# Nanobody substitutions against an HTH hxlR-type domain-containing protein

The target, an HTH hxlR-type domain-containing protein from the Bacteroidota/Chlorobiota group: MFVCSPETCPVTYTTSIIGGRWKPIIIYLISEGICRFGDMQRSMPLITKTMLTQELRDLERNGIIHRQVFAEIPPRVEYSLTDWGKKTLPVLQAMAVWGNEFRAKQ

The starting nanobody, numbered sequentially along its chain: EVQLVESGGGLVQPGGSLRLSCVGSGRDISNYRMGWYRQAPGQEPEFLARILPENFPKYADSVKGRFTISRDLAKSTVYLQMDYLKPEDTAVYYCNAQGWFSQPLAWGQGTQVTVSS

Predicted complex (target, then binder):
Amino acid sequence: MFVCSPETCPVTYTTSIIGGRWKPIIIYLISEGICRFGDMQRSMPLITKTMLTQELRDLERNGIIHRQVFAEIPPRVEYSLTDWGKKTLPVLQAMAVWGNEFRAKQ
Amino acid sequence: EVQLVESGGGLVQPGGSLRLSCVGSGRDISNYRMGWYRQAPGQEPEFLARILPENFPKYADSVKGRFTISRDLAKSTVYLQMDYLKPEDTAVYYCNAQGWFSQPLAWGQGTQVTVSS
């Protein structure tokens, strides 16, 4: 008999990687071509620079996004979704559908 | 429920210009991804342009440099400025609204654009 726990639940694992207040929004923005720190911050006026930095680092550490530095003056930094990052989009879309339906009934 | 109505289509000579309008009602469209598509008879629909709430436009390669998407939040309206029109641009033009992660919300009924000498 398997023990049900956060460590063995694939849904809990998924939310630990791409869940939370900001990570779904960041993934969405990058998928739409908003791929620079400043543009993301303007799209999310309530996020602090410190928080956006931390969220991007977490997503990069977990292999969801890729950070590329272009050698120009000043350096240009862009983020993109990895192959695994792109696979999160159908999951997040399903969550958005459910969330919109649930909110509409409140 | 958001409802979308396109206008501004018509007959124009090659090289001419038109500005299409898409007026939203029922809900404030300021927070939606708004897009323009077109469909000629017997063809698959073609993506043209979209604009995010923060005014980040994106264009299909086929229209980049000739078409400009914009929005007027006070009028709940999205525009498609079309310059240097060609006969190949002849089609019914549709606007649409999408929610988060491309969730489809609404389509307009379409407006005809005909480019002919």
């Amino acid at each position: 008999m398997f023990v049900c726990s956060p460590e063995t639940c694939p849904v809990t694992y998924t939310t630990s990687i791409i869940g939370g207040r900001w990570k779904p929004i960041i993934i969405y923005l990058i998928s739409e071509g908003i791929c620079r720190f400043g543009d993301m911050q303007r799209s999310m006026p309530l996020i602090t620079k410190t928080m956006l930095t931390q969220e991007l680092r977490d997503l990069e550490r977990n292999g969801i996004i890729h950070r590329q530095v272009f050698a120009e003056i000043p350096p240009r930094v862009e983020y993109s979704l990895t192959d695994w990052g792109k696979k999160t989009l159908p999951v997040l879309q399903a969550m958005a559908v459910w969330g919109n339906e649930f909110r509409a009934k409140q | 429920e958001v409802q979308l109505v396109e206008s501004g289509g018509g007959l124009v000579q090659p090289g001419g210009s038109l500005r299409l309008s898409c007026v939203g009602s029922g809900r404030d469209i300021s927070n939606y991804r708004m897009g323009w598509y077109r469909q000629a008879p017997g063809q698959e629909p073609e993506f043209l342009a979209r604009i995010l709430p923060e005014n980040f436009p994106k264009y299909a390669d086929s229209v980049k440099g000739r078409f400009t998407i914009s929005r007027d939040l006070a009028k709940s309206t999205v525009y498609l400025q079309m310059d240097y029109l060609k006969p190949e641009d002849t089609a019914v033009y549709y606007c649409n609204a999408q929610g988060w992660f491309s969730q489809p919300l609404a389509w307009g009924q379409g407006t005809q654009v005909t480019v002919s000498s």

All structures and binding effects here are computed estimates, and none has been tested experimentally.

## The binder's CDR3

The first step changed F to K at position 101, which was predicted to diminish binding. Neither version could be docked reliably, so no contacts explained the difference. The starting design remained the template, the best design so far and the basis for the next substitution.

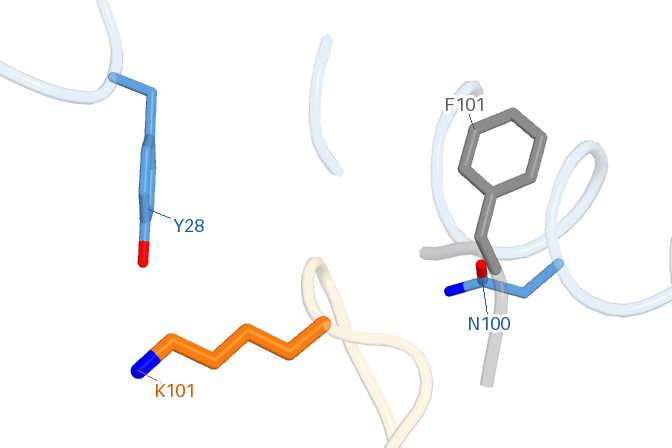
F to K at position 101 near target Y28 and N100, with the old binder laid onto the new pose (old side chain gray, new orange, target residues blue). These views use one predicted model apiece and draw its polar contacts as dashes; a bond that most other predictions lack is treated as absent in the text.

Changing F to D at position 101 was also expected to reduce affinity, and the placement stayed uncertain. With both charges disfavored, the position possibly needed a nonpolar side chain.

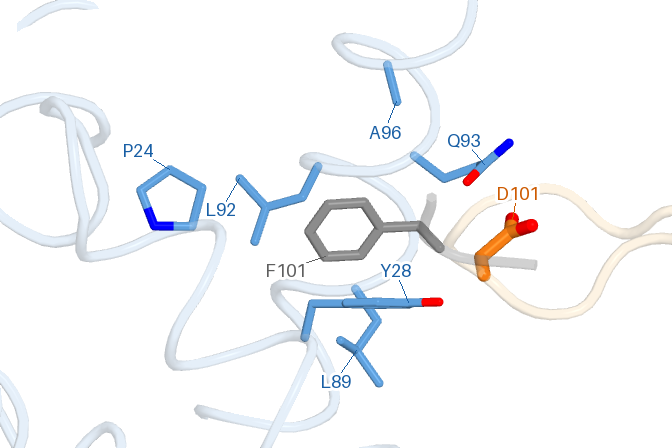
F to D at position 101, with target P24, Y28, L92 and Q93.

W to P at position 100 was predicted to stabilize the complex. The binder now took up a well-defined position, with its P100 against the helical target residue Y28. Proline restricts the backbone and offers a compact nonpolar ring, either of which may have helped the loop settle. This became the template.

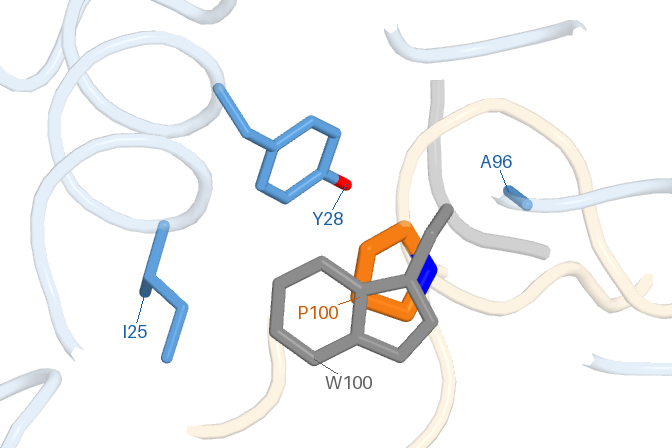
W to P at position 100, with target I25, Y28 and A96.

With F to V at position 101, the binder was predicted to bind much more weakly. The template's F101 nestled among target P24, Y28, L92 and Q93, whereas the variant had no dependable placement. Valine is hydrophobic but probably too short to span this helical patch.

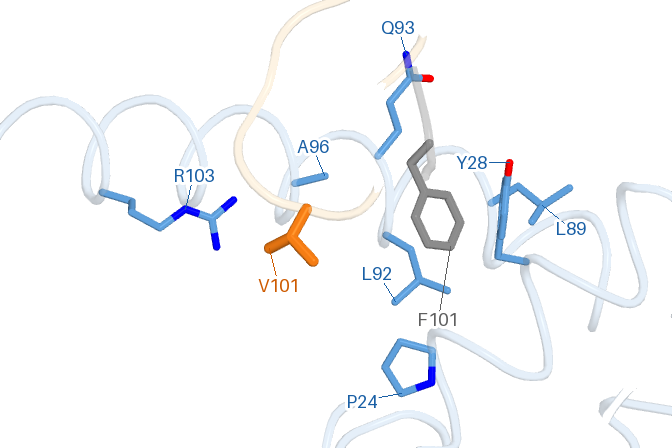
F to V at position 101, laid onto the earlier pose, with target P24, Y28, L92 and Q93.

Q to L at position 103 made the design less likely to bind, by the model. Binder Q103 had rested against target A96 and V97, and with leucine the docking became uncertain. Those nonpolar neighbors might have been expected to suit leucine, so the contacts did not explain the result.

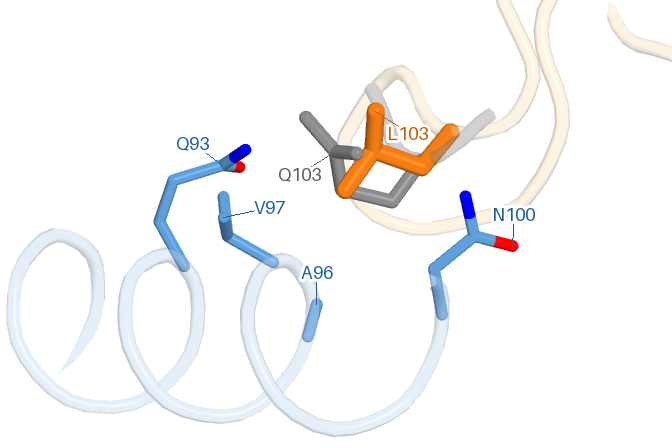
Q to L at position 103, with target A96, V97 and N100.

## CDR2 and CDR3 side chains

R to S at position 50, in CDR2, was expected to reduce affinity sharply. Binder R50 had held target E32 through both a salt bridge and a hydrogen bond to its backbone. Serine has neither the charge nor the reach for that, and the variant could not be placed with confidence.

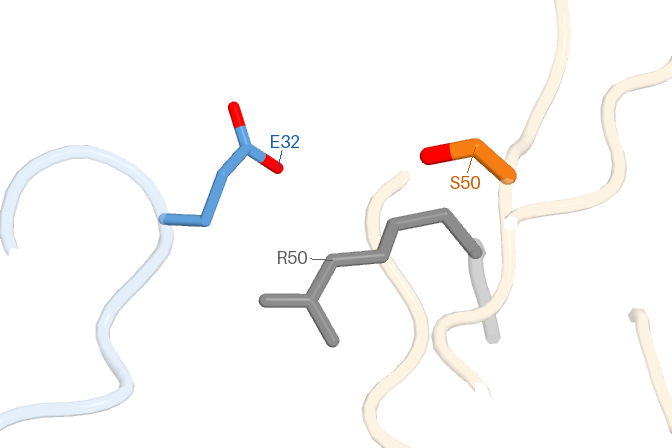
R to S at position 50, with target E32.

Back in CDR3, Q to F at position 103 was predicted to destabilize the complex greatly. The defined arrangement, with glutamine beside target A96 and V97, again gave way. Since leucine had also fared poorly, this position may prefer a flexible side chain with a polar tip.

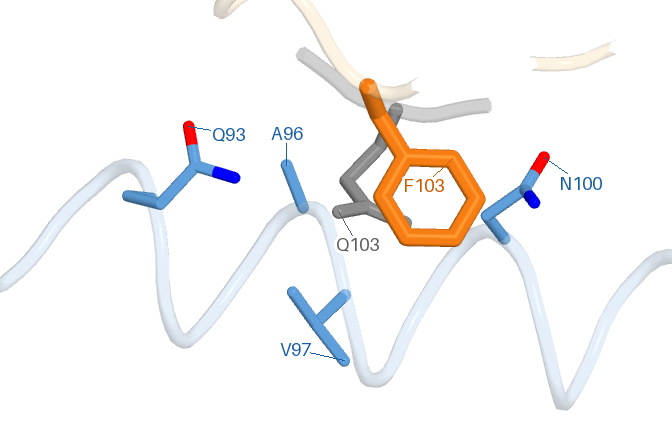
Q to F at position 103, with target A96, V97 and N100.

The model made binding far less likely after R to W at position 50. Both links to target E32 disappeared along with any reliable docking. Tryptophan is large and can donate a hydrogen bond, but like serine it is neutral, which suggested that arginine's charge and reach mattered.

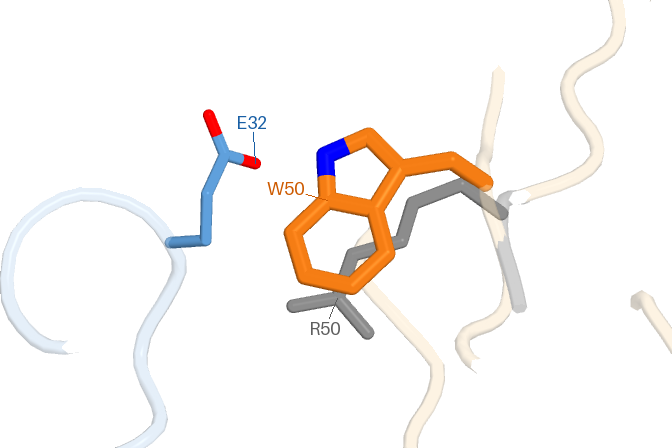
R to W at position 50, with target E32.

Substituting F to N at position 56 was predicted to diminish binding severely. The binder's ring had lain across target I34, a loop residue, and the helical D39. The smaller, polar asparagine probably could not cover the isoleucine in the same way, and no clear binding mode remained.

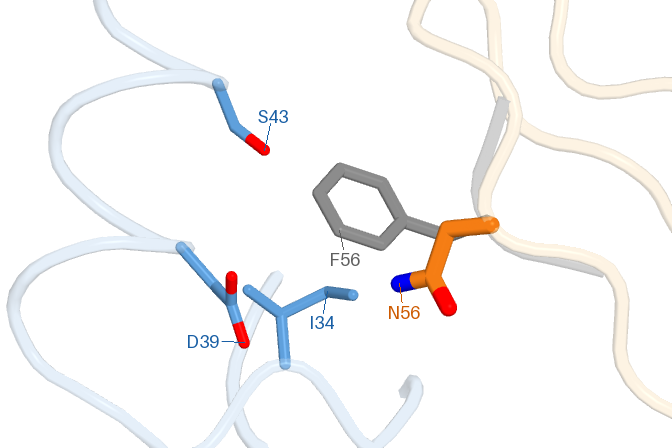
F to N at position 56, laid onto the earlier pose, with target I34, D39 and S43.

For L to Y at position 52, the prediction was much weaker binding. Binder L52 also leaned on target I34, while the tyrosine version had no trustworthy placement. A bigger, rigid ring may have crowded the space beside target E32 and I34.

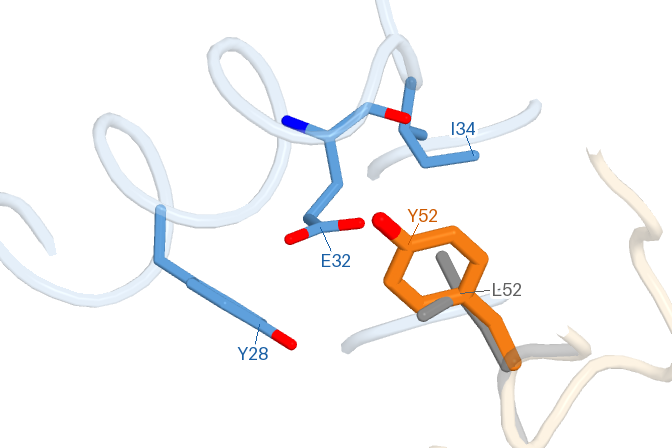
L to Y at position 52, laid onto the earlier pose, with target Y28, E32 and I34.

F to W at position 101, in CDR3, was expected to reduce affinity greatly. The fit among target P24, Y28, L92 and Q93 was no longer reliably modeled. With lysine, aspartate and valine also disfavored, this patch appeared to need phenylalanine's particular size and shape as well as its nonpolar character.

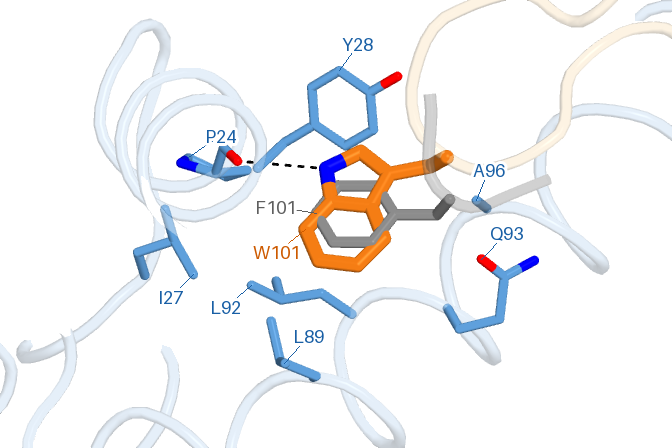
F to W at position 101, with target P24, Y28, L92 and Q93.

## CDR2 beside target R42 and S43

E to A at position 54 was predicted to boost binding. Both side chains only grazed target R42 and S43, and the glutamate had made no salt bridge despite the nearby arginine. With alanine, binder L52 gained a contact with target E32, so removing bulk may have let CDR2 sit closer. The substitution joined the template.

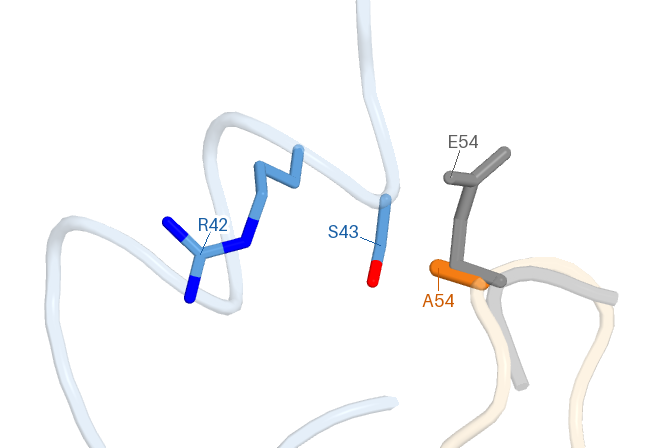
E to A at position 54, with target R42 and S43.

A to L at position 54 left the design far less likely to bind, by the model. Alanine's light touch on target R42 and S43 gave way to an uncertain overall placement. Alanine had now outdone both a charged and a nonpolar larger residue, which pointed to limited room here.

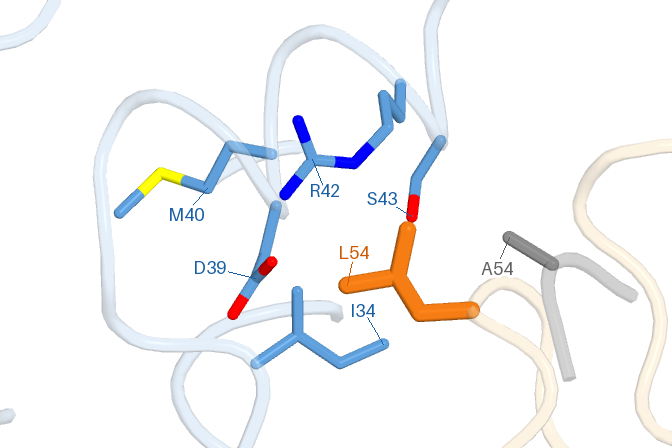
A to L at position 54, with target I34, D39, R42 and S43.

## CDR3 around target Y28

P to F at position 100 was predicted to destabilize the complex. Phenylalanine still met target Y28, as proline had, so the contacts alone did not account for the change. Proline's advantage over both aromatic residues suggested a role for loop shape or compactness.

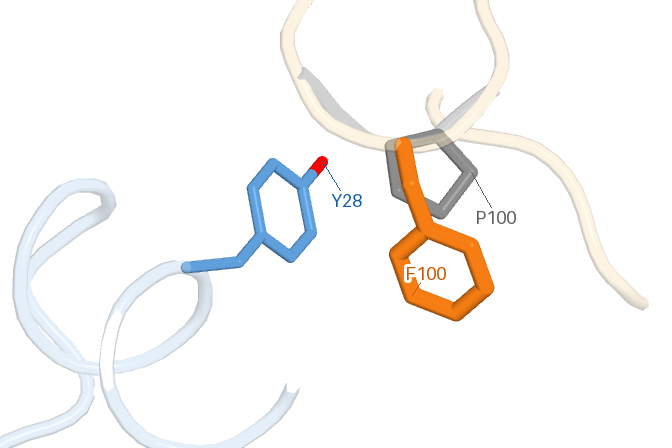
P to F at position 100, with target Y28.

After G to L at position 99, the binder was predicted to bind more tightly. Glycine had brushed target Y28, whereas leucine lightly touched target N100 and R103. Binder S102 gained a hydrogen bond to target N100, while binder Q103 lost its contacts with target A96 and V97. The benefit may therefore have come from a repositioned, less flexible loop more than from leucine's own contacts. This became the template.

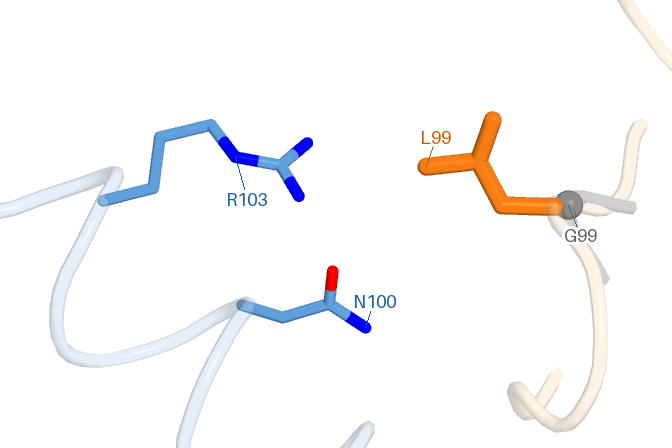
G to L at position 99, with target N100 and R103.

## The binder's CDR1

R to K at position 33 left predicted affinity essentially unchanged. Lysine kept the salt bridge that arginine made with target E32, so either positive side chain seemed adequate. The template retained arginine.

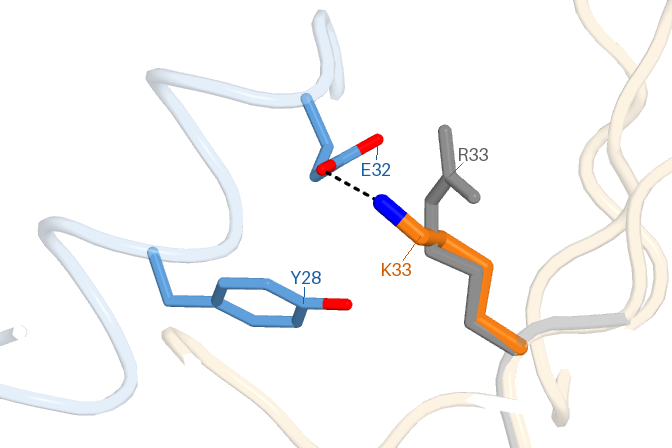
R to K at position 33, with target Y28 and E32.

Y to L at position 32 of the binder was expected to enhance affinity. Neither residue touched the target consistently, so contacts offered no explanation, although an indirect effect on the binder's loops was possible. Leucine was carried into the template.

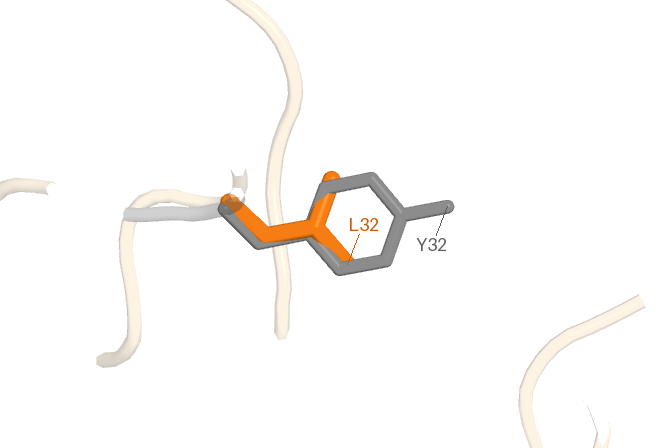
Y to L at position 32, with no target residue close enough to be drawn.

R to K at position 33, repeated on the updated template, again made no appreciable difference to predicted binding. Both residues paired with target E32, consistent with charge being the main requirement. Arginine stayed.

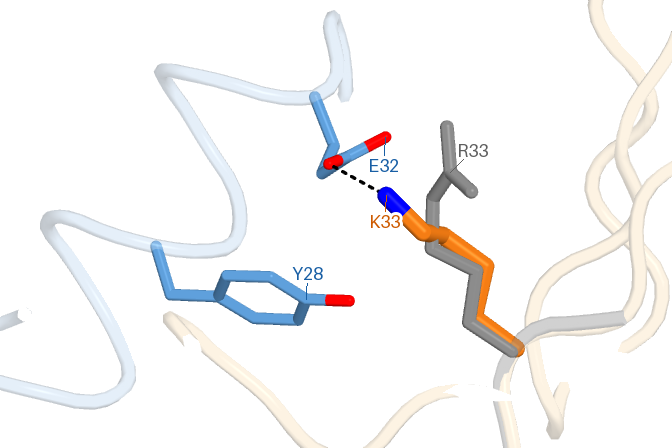
R to K at position 33 on the updated template, with target Y28 and E32.

## The interface as a whole

The best design combined Y to L at position 32, E to A at position 54, G to L at position 99 and W to P at position 100. It was predicted to bind far more tightly than the start, with a confidently modeled interface.

Its sequence: EVQLVESGGGLVQPGGSLRLSCVGSGRDISNLRMGWYRQAPGQEPEFLARILPANFPKYADSVKGRFTISRDLAKSTVYLQMDYLKPEDTAVYYCNAQLPFSQPLAWGQGTQVTVSS

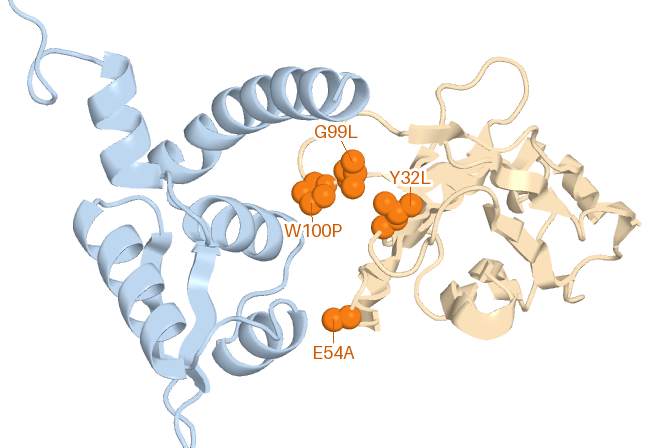
The whole final complex, with the target pale blue, the binder pale orange and side chains that differ from the start as orange spheres.

The predictions favored positive charge around target E32, supplied by arginine at binder position 50 and either arginine or lysine at 33. Target I34 suited the nonpolar pair of binder L52 and F56, and a small alanine at binder position 54 fitted against target S43.

In CDR3, they favored phenylalanine at 101 for the patch formed by target P24, Y28, L92 and Q93, and proline at 100 against target Y28. Leucine at 99 came with a hydrogen bond from binder S102 to target N100, while leucine at binder position 32 helped without a steady contact.

On the binder, the predictions argued against losing the charge at 50, enlarging 52 or 54, and putting a small polar residue at 56. They also disfavored aromatics at 100, charged, smaller or larger residues at 101, and hydrophobic replacements for glutamine at 103.